# Antibody replacements at the interface with a UPF0102 protein

The target is the bacterial UPF0102 protein SAMN06297421_101632.

Target sequence: MKWTYETGLLGEEIAAQWLEDHYGMRLLESRYKTKAGEIDLIMLDKDTVVFVEVKTRMTSLPGTGIAAVNQQKQRRIARAATLYLMRMEWLGKAVRFDVMEVHPDDMLYIPNAFQPGGMFYR

Starting antibody Fv, numbered sequentially along each chain: VH: QVQLVQSGAEVKKPGASVKVSCKASGYNITFYRMNWMRQAPGQGLEWMGWILAYFGTTKYADKFQGRVTFTLDTSISTAYMELSRLRSDDTAVYYCARLYILERNFEYWGQGTLVTVSS VL: DVVMTQSPLSLPVTLGQPASISCRSSQSLLDIFVSPILHWYLQKPGQSPQLLIYKVSNRASGVPDRFSGSGSGTDFTLKISRVEAEDVGVYYCMQAFSSHYTFGQGTKLEIK

A model of the two together, with the target as the first chain:
């Protein structure tokens, strides 16, 4: 399979279908963009709001797929997540930050991949 | 440009089976759920289920479980719906439609295939 | 299963006048917190359905601005500010909250 810019867009489509099919999650929003940051997928897992970072890889390299989301990216995601929760009046809901790594022939799903701190500490 | 082209109208007797094809162009059918809907004469739209080649998964609406089978041949970009043990109330126009899951909508539909079940 | 109920089922309208179509879901979307993925489709005579409004209020590409959608929770509305001859057809709402997609019964819009 050939991975391109369009394939990067397909990674989010694939990730959303995976989370629904295998975990029963519901897609709330995709590509939620704010001035402070953006979130690839916002899902609902029962009562938990799940903010998902989707990473698309051109190769199937073992062990390299555990995607550290660097601290700057985590802060941007956290800011966008806060704005979303405020808009929805959901500041009191349980939240989680997950990573989904999409490879040409495999998926790596890391629930609770990071905790950005601040209001998201429990 | 995305296009879905379905096979032609069919007339069947009760108890027979029908297989409707849906050929996709303008995108790779491997990565999107292909959904099937039907519309009986003078009635609304009824969702039948979907198939996704990428994960090898299918979903059938409860009403059709055990009578409908979805298959797909990615090499010719074609999806198939087969409905067995046909009854007169299966007379309908059958549609395929691609699901764009990030928007959860059906933007692209096939032209429809009339299946008539009569003695 | 979620049941979508449209009102009215038949809508004769004078050309140039406004029209309004209601769609109500059987489950309270307030418990699911208010990002309903509710779409409107138009099926013109002899054609397959086409996407008109997505996610409650967004017009699909090429849809005139006389069409608007609104609503939340269980109650959703499609409005046409000035009905034109090309607007004739059957309007369907569709809810996509679950893996089971549910259409309303349809509202047939006709010119008086």
């Amino acid at each position: 399979m050939k991975w391109t810019y369009e394939t990067g867009l397909l990674g989010e489509e694939i990730a959303a279908q995976w989370l629904e099919d295998h975990y029963g999650m519901r897609l709330l929003e995709s590509r939620y963009k704010t001035k402070a940051g953006e979130i690839d997928l916002i899902m609902l897992d029962k009562d938990t709001v799940v903010f998902v970072e989707v990473k698309t890889r051109m190769t199937s390299l073992p062990g390299t797929g555990i995607a550290a989301v660097n601290q700057q990216k985590q802060r941007r995601i956290a800011r966008a997540a806060t704005l979303y929760l405020m808009r929805m009046e959901w500041l009191g809901k349980a939240v989680r930050f997950d990573v989904m790594e999409v490879h040409p022939d495999d998926m790596l799903y890391i629930p609770n991949a990071f905790q950005p701190g601040g209001m998201f500490y429990r | 440009q995305v296009q879905l082209v379905q096979s032609g109208a069919e007339v069947k007797k009760p108890g027979a089976s029908v297989k409707v094809s849906c050929k996709a162009s303008g995108y790779n059918i491997t990565f999107y759920r292909m959904n099937w809907m039907r519309q009986a004469p003078g009635q609304g739209l009824e969702w039948m289920g979907w198939i996704l080649a990428y994960f090898g998964t299918t979903k059938y609406a409860d009403k059709f479980q055990g009578r409908v089978t979805f298959t797909l041949d990615t090499s010719i970009s074609t999806a198939y719906m087969e409905l067995s043990r046909l009854r007169s109330d299966d007379t309908a126009v059958y549609y395929c439609a691609r699901l764009y899951i990030l928007e959860r909508n059906f933007e692209y539909w096939g032209q429809g295939t009339l299946v008539t079940v009569s003695s | 299963d979620v049941v979508m109920t449209q009102s009215p089922l038949s809508l004769p309208v004078t050309l140039g006048q406004p029209a309004s179509i209601s769609c109500r879901s059987s489950q309270s979307l307030l418990d699911i917190f208010v990002s309903p993925i509710l779409h409107w489709y138009l099926q013109k005579p002899g054609q397959s359905p086409q996407l008109l409004i997505y996610k409650v209020s967004n017009r699909a590409s090429g849809v005139p601005d006389r069409f608007s959608g609104s609503g939340s929770g269980t109650d959703f509305t499609l409005k046409i500010s000035r009905v034109e001859a090309e607007d004739v057809g059957v309007y369907y709402c569709m809810q996509a909250f679950s893996s089971h997609y549910t259409f309303g019964q349809g509202t047939k819009l006709e010119i008086k």

All structures and effects on binding described here are computed predictions, not measurements.

## The light-chain CDR1 loop and the heavy-chain loops

Is light-chain p.Ser35Gly predicted to hurt or help binding?

It hurts badly, and the starting design remains the template, the best design so far on which each trial builds. Ser35 only grazes target Met88, yet the glycine variant has no reliably modelled complex. So small a contact does not explain the loss, though glycine may make the loop too flexible.

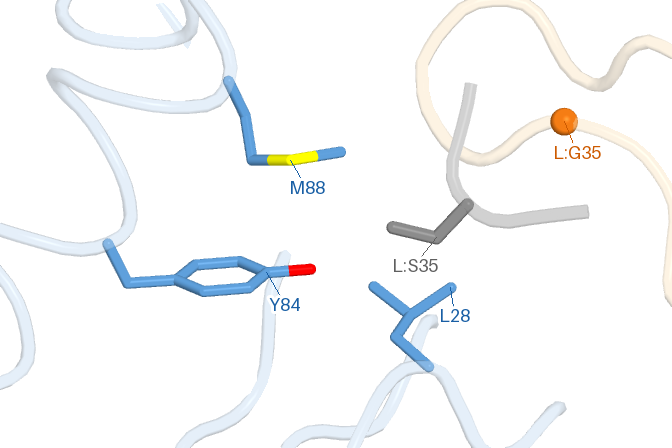
Light-chain p.Ser35Gly, with the old side chain in gray, the new residue in orange, and target Leu28, Tyr84 and Met88 in blue. Here and below, any dashes link polar atoms that lie close in one sampled model; a bond that most other predictions lack is treated as absent in the text.

Does the variant with heavy-chain p.Phe55Ile and p.Tyr100Asn show enhanced predicted affinity over the template?

No, it is greatly diminished. In the template, Phe55 in CDR2 rests against target Gln17 and Trp18, while Tyr100 in CDR3 lies against target Glu13. The variant cannot be placed with confidence. Losing two broad aromatic surfaces plausibly costs packing, but their shares cannot be separated.

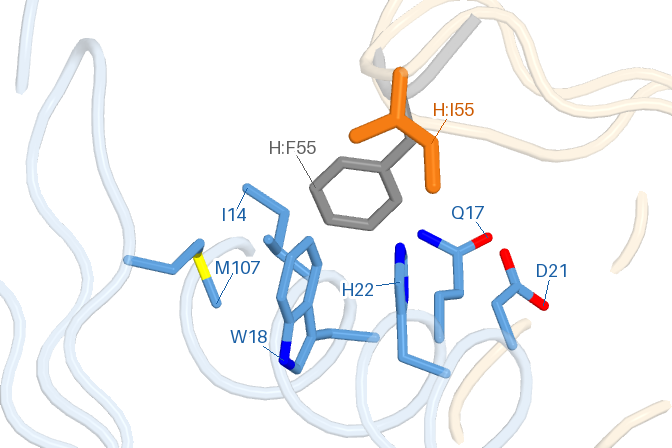
Heavy-chain p.Phe55Ile, overlaid on the template's pose near target Gln17, Trp18 and His22.

Which label fits the prediction for heavy-chain p.Phe55Ile with light-chain p.Phe33Tyr: beneficial, detrimental or neutral?

Detrimental, by a wide margin. The ring against target Gln17 and Trp18 is again removed, while light-chain Phe33, which meets target Trp90 and Lys93, acquires a hydroxyl. No dependable arrangement emerges. Isoleucine 55 is a suspect because it appears in both failed pairs, but neither trial tests it alone.

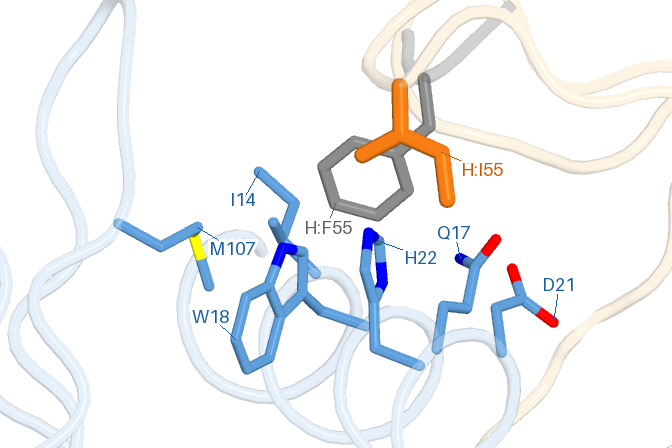
Heavy-chain p.Phe55Ile among target Ile14, Gln17, Trp18, His22 and Met107.

Were the binder to carry heavy-chain p.Ile101Leu and light-chain p.Val34Leu, how would it fare relative to the template?

Likely better, and both replacements enter the template. Heavy-chain residue 101 keeps its backbone hydrogen bond to target Glu13, while its packing shifts from target Glu13 and Gln17 to Ala16, Gln17 and Glu20. Light-chain Val34 only brushes target Met88, whereas the longer leucine reaches target Glu29, Tyr32, Tyr84, Arg87 and Met88.

Elsewhere, heavy-chain Phe55 gains contact with target Met107, and light-chain Phe33 with target Leu28. A better fit along the helix and a longer reach from the light chain could both contribute, so neither replacement takes sole credit.

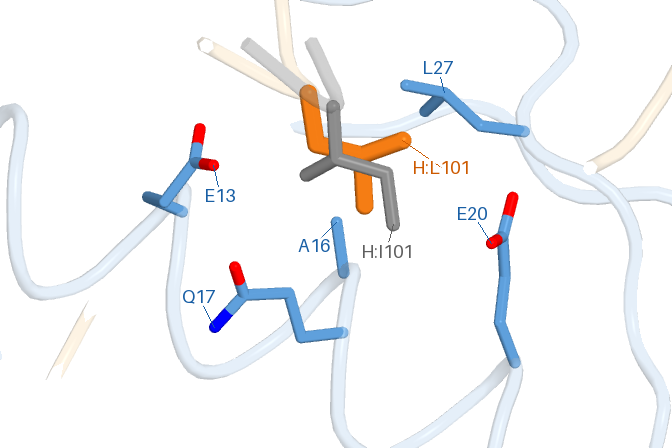
Heavy-chain p.Ile101Leu beside target Glu13, Ala16, Gln17 and Glu20.

Could light-chain p.Ile32Pro and p.Leu34Val give the binder a tighter hold on the target?

No, a far looser hold is predicted. The pair removes Ile32, which leans on target Arg26 and Leu28, and shortens the leucine that reaches the patch around target Tyr84. The resulting binding mode is uncertain. Valine 34 is compatible with a defined complex in the starting design, so proline's backbone constraint may add a problem of its own.

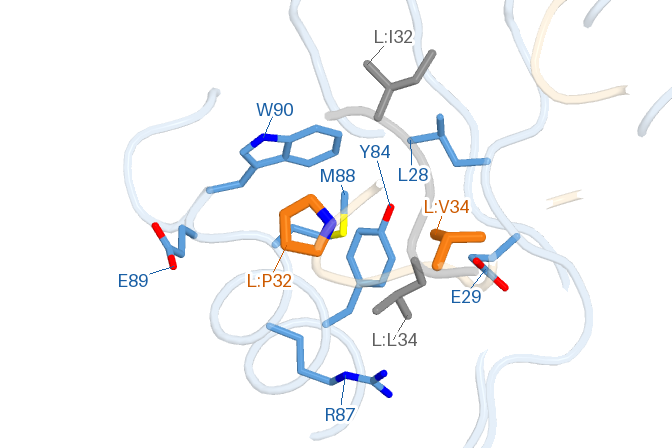
Light-chain p.Ile32Pro and p.Leu34Val, overlaid on the template's pose near target Leu28, Tyr84, Met88 and Trp90.

## The phenylalanines facing target Trp18 and Leu28

Should heavy-chain p.Phe55Arg be expected to hurt or help binding?

It hurts severely. In the current template, Phe55 nestles among target Ile14, Gln17, Trp18, His22 and Met107, and with arginine no credible complex is modelled. This largely hydrophobic and aromatic site probably suits a flat, nonpolar ring much better than a flexible, charged side chain.

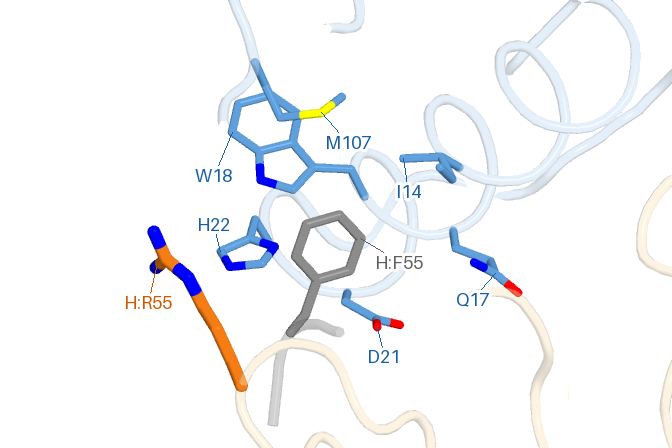
Heavy-chain p.Phe55Arg, overlaid on the template's pose among target Ile14, Trp18, His22 and Met107.

Does the light-chain p.Phe33Trp variant show enhanced affinity over the template?

No, its predicted affinity is diminished. Tryptophan sits against target Leu28 just as phenylalanine does, but neighbouring light-chain Leu34 loses contact with target Glu29. The larger ring finds no additional partner and may nudge the loop out of its better position.

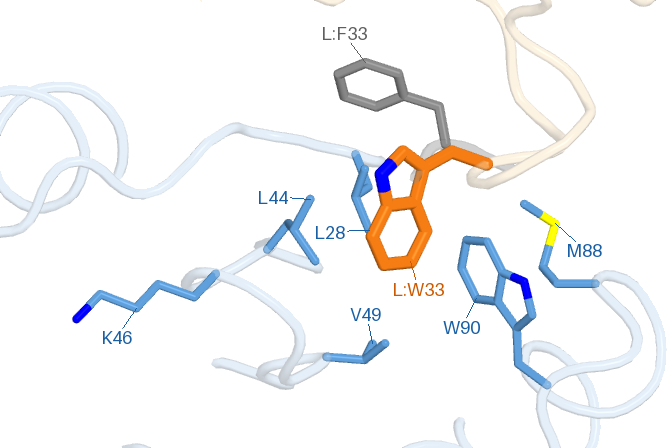
Light-chain p.Phe33Trp, with the template overlaid on the variant's pose near target Leu28, Leu44, Met88 and Trp90.

Is light-chain p.Phe33Asp computed to be beneficial, detrimental or neutral?

Detrimental, so Phe33 stays. Aspartate scarcely reaches target Leu28, and light-chain Leu34 loses both target Glu29 and Tyr32. A short carboxylate is a poor partner for leucine. Together with the tryptophan result, this suggests that a nonpolar ring of moderate size helps seat the adjacent residue.

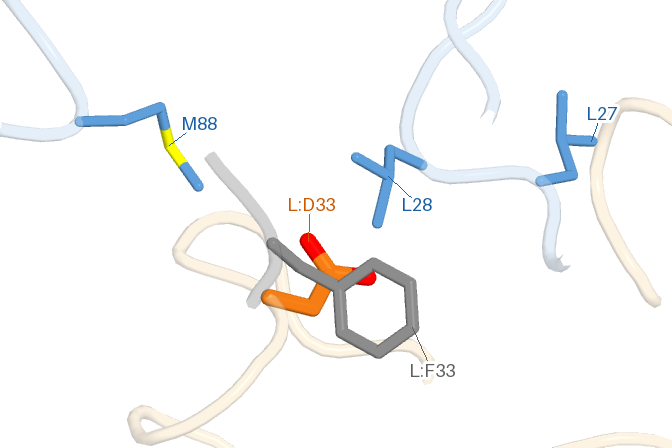
Light-chain p.Phe33Asp beside target Leu27, Leu28 and Met88.

## The heavy-chain leucines along the target helix

How would a binder carrying heavy-chain p.Leu52Asp fare against the target?

Likely far worse than the template. Leu52 in CDR2 lies against target Gln17, and the aspartate variant finds no convincing orientation. Besides giving up nonpolar surface, the replacement would put a negative charge near target Asp21, where repulsion is plausible.

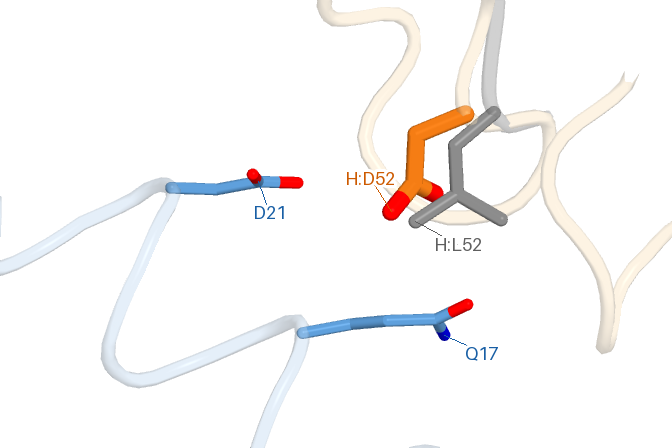
Heavy-chain p.Leu52Asp, overlaid on the template's pose beside target Gln17 and Asp21.

Could heavy-chain p.Leu101Gly tighten the binder's hold?

No, the expected hold is much looser. Leu101 covers target Ala16, Gln17 and Glu20 and hydrogen-bonds through its backbone to target Glu13. Glycine could in principle keep that bond, yet the complex is no longer well defined. The side chain probably matters both for packing and for steadying CDR3.

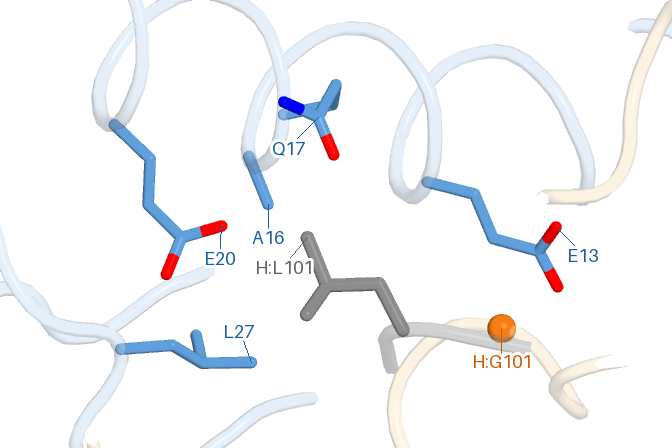
Heavy-chain p.Leu101Gly near target Glu13, Ala16, Gln17 and Glu20.

Does heavy-chain p.Leu102Asp hurt or help modelled binding?

It hurts greatly. Leu102 fits against target Glu12, Glu13 and Ser30, with backbone hydrogen bonds to the latter two. The variant yields no trustworthy placement. Leucine can lie along the nonpolar stems of the glutamates, whereas aspartate would probably be repelled by their charges.

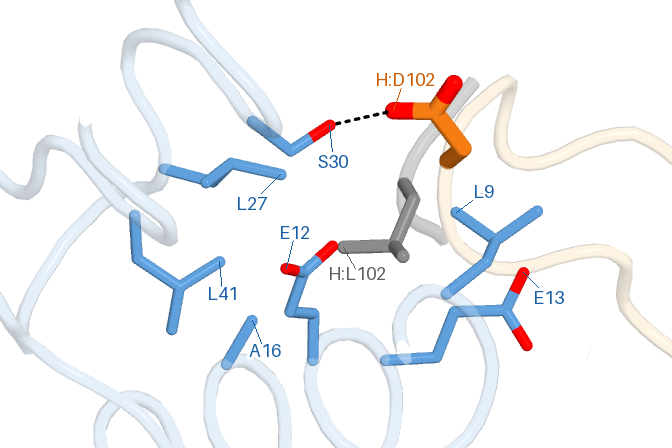
Heavy-chain p.Leu102Asp among target Glu12, Glu13, Leu27, Ser30 and Leu41.

Is affinity enhanced in the heavy-chain p.Leu101Trp variant?

No, computed affinity is sharply diminished. Leucine's contacts with target Ala16, Gln17 and Glu20 give way to an unresolved interface, perhaps because the indole is too bulky to sit against the helix. Since glycine also fails, this position appears to need an intermediate size.

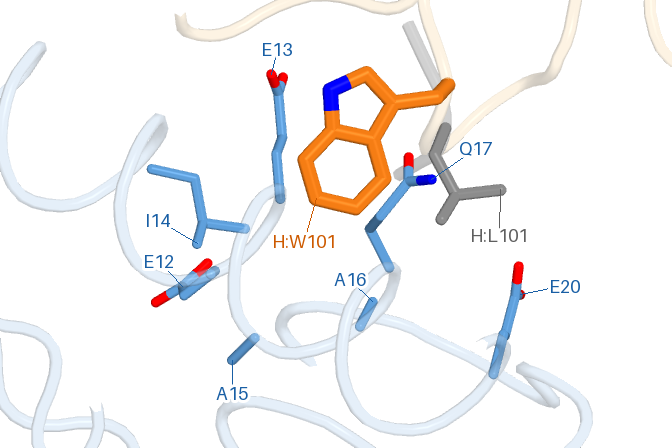
Heavy-chain p.Leu101Trp beside target Glu13, Ala16, Gln17 and Glu20.

## The heavy-chain aromatics and the surrounding loops

Which predicted label belongs on heavy-chain p.Phe31Tyr: beneficial, detrimental or neutral?

Beneficial, and Tyr31 joins the template. Like phenylalanine, this CDR1 residue touches target Leu10 and Ile14 and makes a backbone hydrogen bond to target Gln17. It adds packing and a hydrogen bond with target Trp3, while light-chain Phe97 gains a backbone hydrogen bond to target Arg26. The benefit may come from keeping the ring's fit while adding a polar tip.

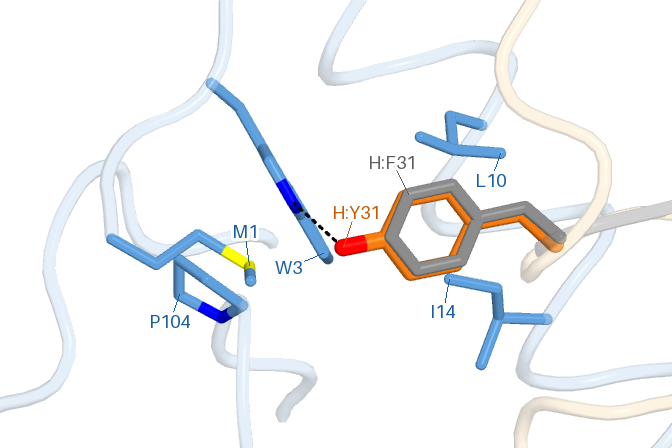
Heavy-chain p.Phe31Tyr with target Trp3, Leu10 and Ile14.

Were the binder to carry heavy-chain p.Tyr32Asn and p.Leu102His, how would it compare with the template?

It would likely fare far worse. Heavy-chain Tyr32 covers target Leu10 and Glu13, and Leu102 meets target Glu12, Glu13 and Ser30. The variant's contacts cannot be assigned reliably. Asparagine is much smaller than tyrosine, and histidine is flatter and more polar than leucine, so either or both could disturb packing around target Glu13.

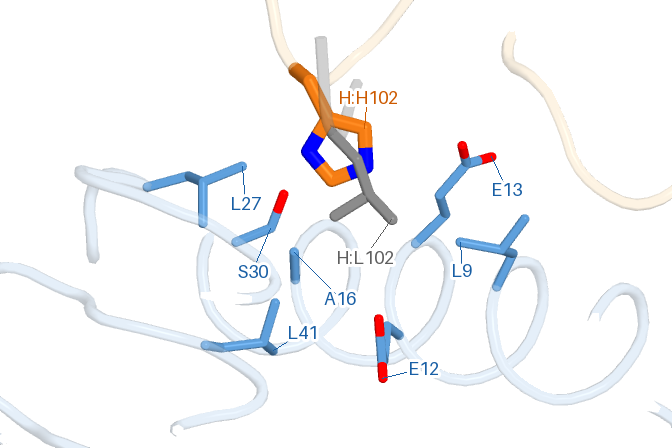
Heavy-chain p.Leu102His near target Glu12, Glu13 and Ser30.

Could heavy-chain p.Phe55Trp and p.Leu101Asn together produce a tighter hold?

No, the predicted hold is far looser, with no settled binding geometry. Tryptophan remains aromatic but may crowd the site that Phe55 occupies by target Trp18 and His22. Asparagine is close to leucine in size but brings a polar amide toward target Ala16. The pair does not show whether tryptophan alone would be tolerated.

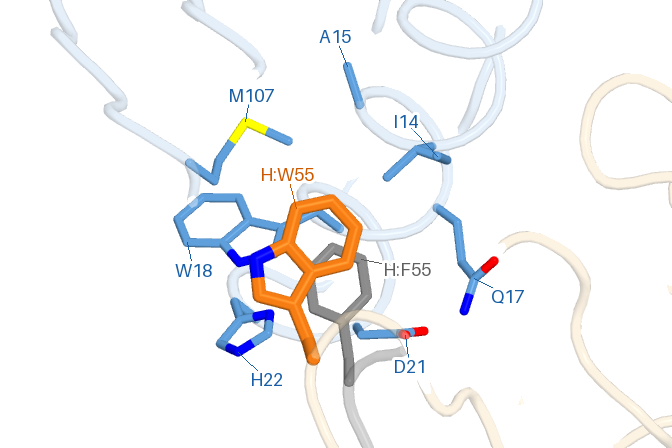
Heavy-chain p.Phe55Trp among target Ile14, Gln17, Trp18, His22 and Met107.

Will heavy-chain p.Tyr54Arg hurt or help predicted binding?

It helps, and Arg54 is carried into the template. Tyr54 in CDR2 rests on target Ile14 and hydrogen-bonds to the backbone of target His103 and Pro104. Arginine keeps these contacts and also reaches the backbone of target Asp106, although heavy-chain Arg33 loses its packing with target Gln17. Arginine's multiple hydrogen-bond donors probably suit the carbonyls of this turn, and its charge may complement target Asp105 and Asp106.

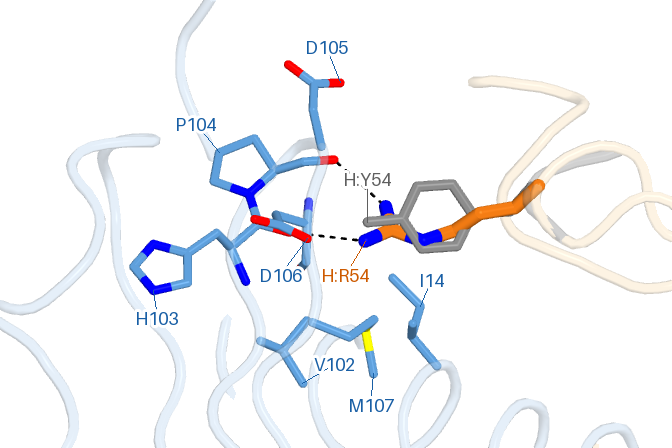
Heavy-chain p.Tyr54Arg beside target Ile14, His103, Pro104, Asp105 and Asp106.

Does combining heavy-chain p.Leu101Gln with light-chain p.Leu34Asn enhance affinity over the template?

No, expected affinity is greatly diminished, and neither replacement is kept. Amides take the place of one leucine on target Ala16, Gln17 and Glu20 and another on the patch around target Tyr84 and Met88. No reliable complex results. Lost hydrophobic packing is a reasonable explanation, though the trial cannot say which site matters more.

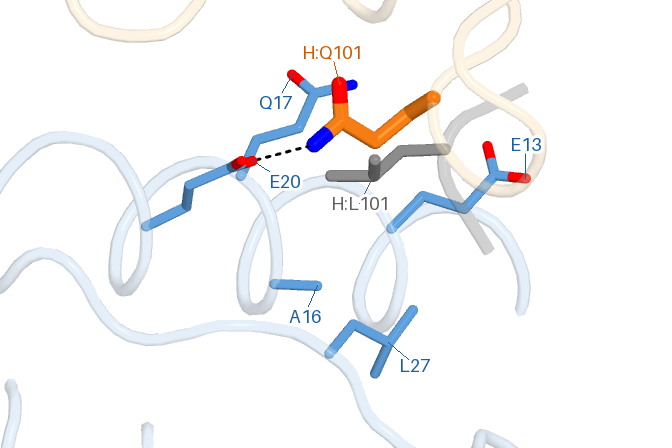
Heavy-chain p.Leu101Gln near target Glu13, Ala16, Gln17 and Glu20.

## The whole interface

The best design of the series carries heavy-chain p.Phe31Tyr, p.Tyr54Arg and p.Ile101Leu with light-chain p.Val34Leu. Its predicted binding is far better than that of the starting design, and its interface is modelled with confidence.

Its sequence: VH: QVQLVQSGAEVKKPGASVKVSCKASGYNITYYRMNWMRQAPGQGLEWMGWILARFGTTKYADKFQGRVTFTLDTSISTAYMELSRLRSDDTAVYYCARLYLLERNFEYWGQGTLVTVSS VL: DVVMTQSPLSLPVTLGQPASISCRSSQSLLDIFLSPILHWYLQKPGQSPQLLIYKVSNRASGVPDRFSGSGSGTDFTLKISRVEAEDVGVYYCMQAFSSHYTFGQGTKLEIK

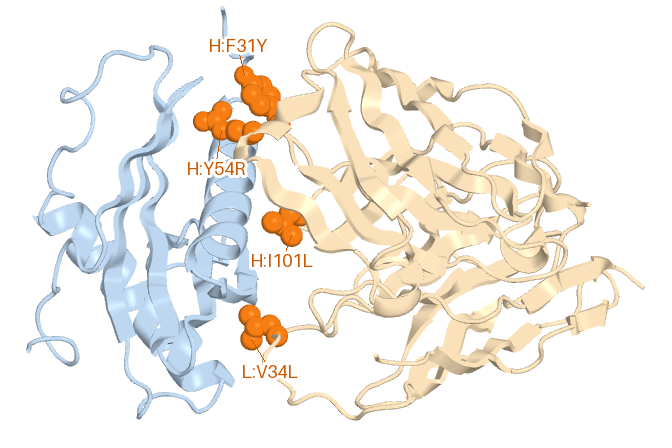
The final complex, with the target in pale blue, the binder in pale orange and the side chains that differ from the start as orange spheres.

The predictions favor a binder that covers the target helix from Leu10 to His22 with well-fitted aliphatic and aromatic side chains. On the heavy chain, that means leucines at 52, 101 and 102, phenylalanine at 55 and tyrosine at 31. Tyr31 no longer touches target Trp3 in the final model, so that explanation for its benefit is tentative. Heavy-chain Tyr32 and Tyr100 also line the helix, though they are only tested in paired replacements.

Positive charge appears to suit places where the target offers carboxylates or backbone carbonyls. Heavy-chain Arg33 forms salt bridges with target Glu20 and Asp21, heavy-chain Arg54 bonds to the target turn around Pro104, and heavy-chain Arg104 bonds to the backbone of target Leu27. On the light chain, the predictions favor Ile32 and Phe33 over target Leu28, Leu34 reaching target Tyr84 and Met88, and serine at 35.

They disfavor aspartate at heavy-chain 52 or 102 and light-chain 33, arginine at heavy-chain 55, glycine at heavy-chain 101 or light-chain 35, and tryptophan at heavy-chain 101 or light-chain 33. Polar amides in place of the interface leucines also look best avoided, although that evidence comes only from paired replacements.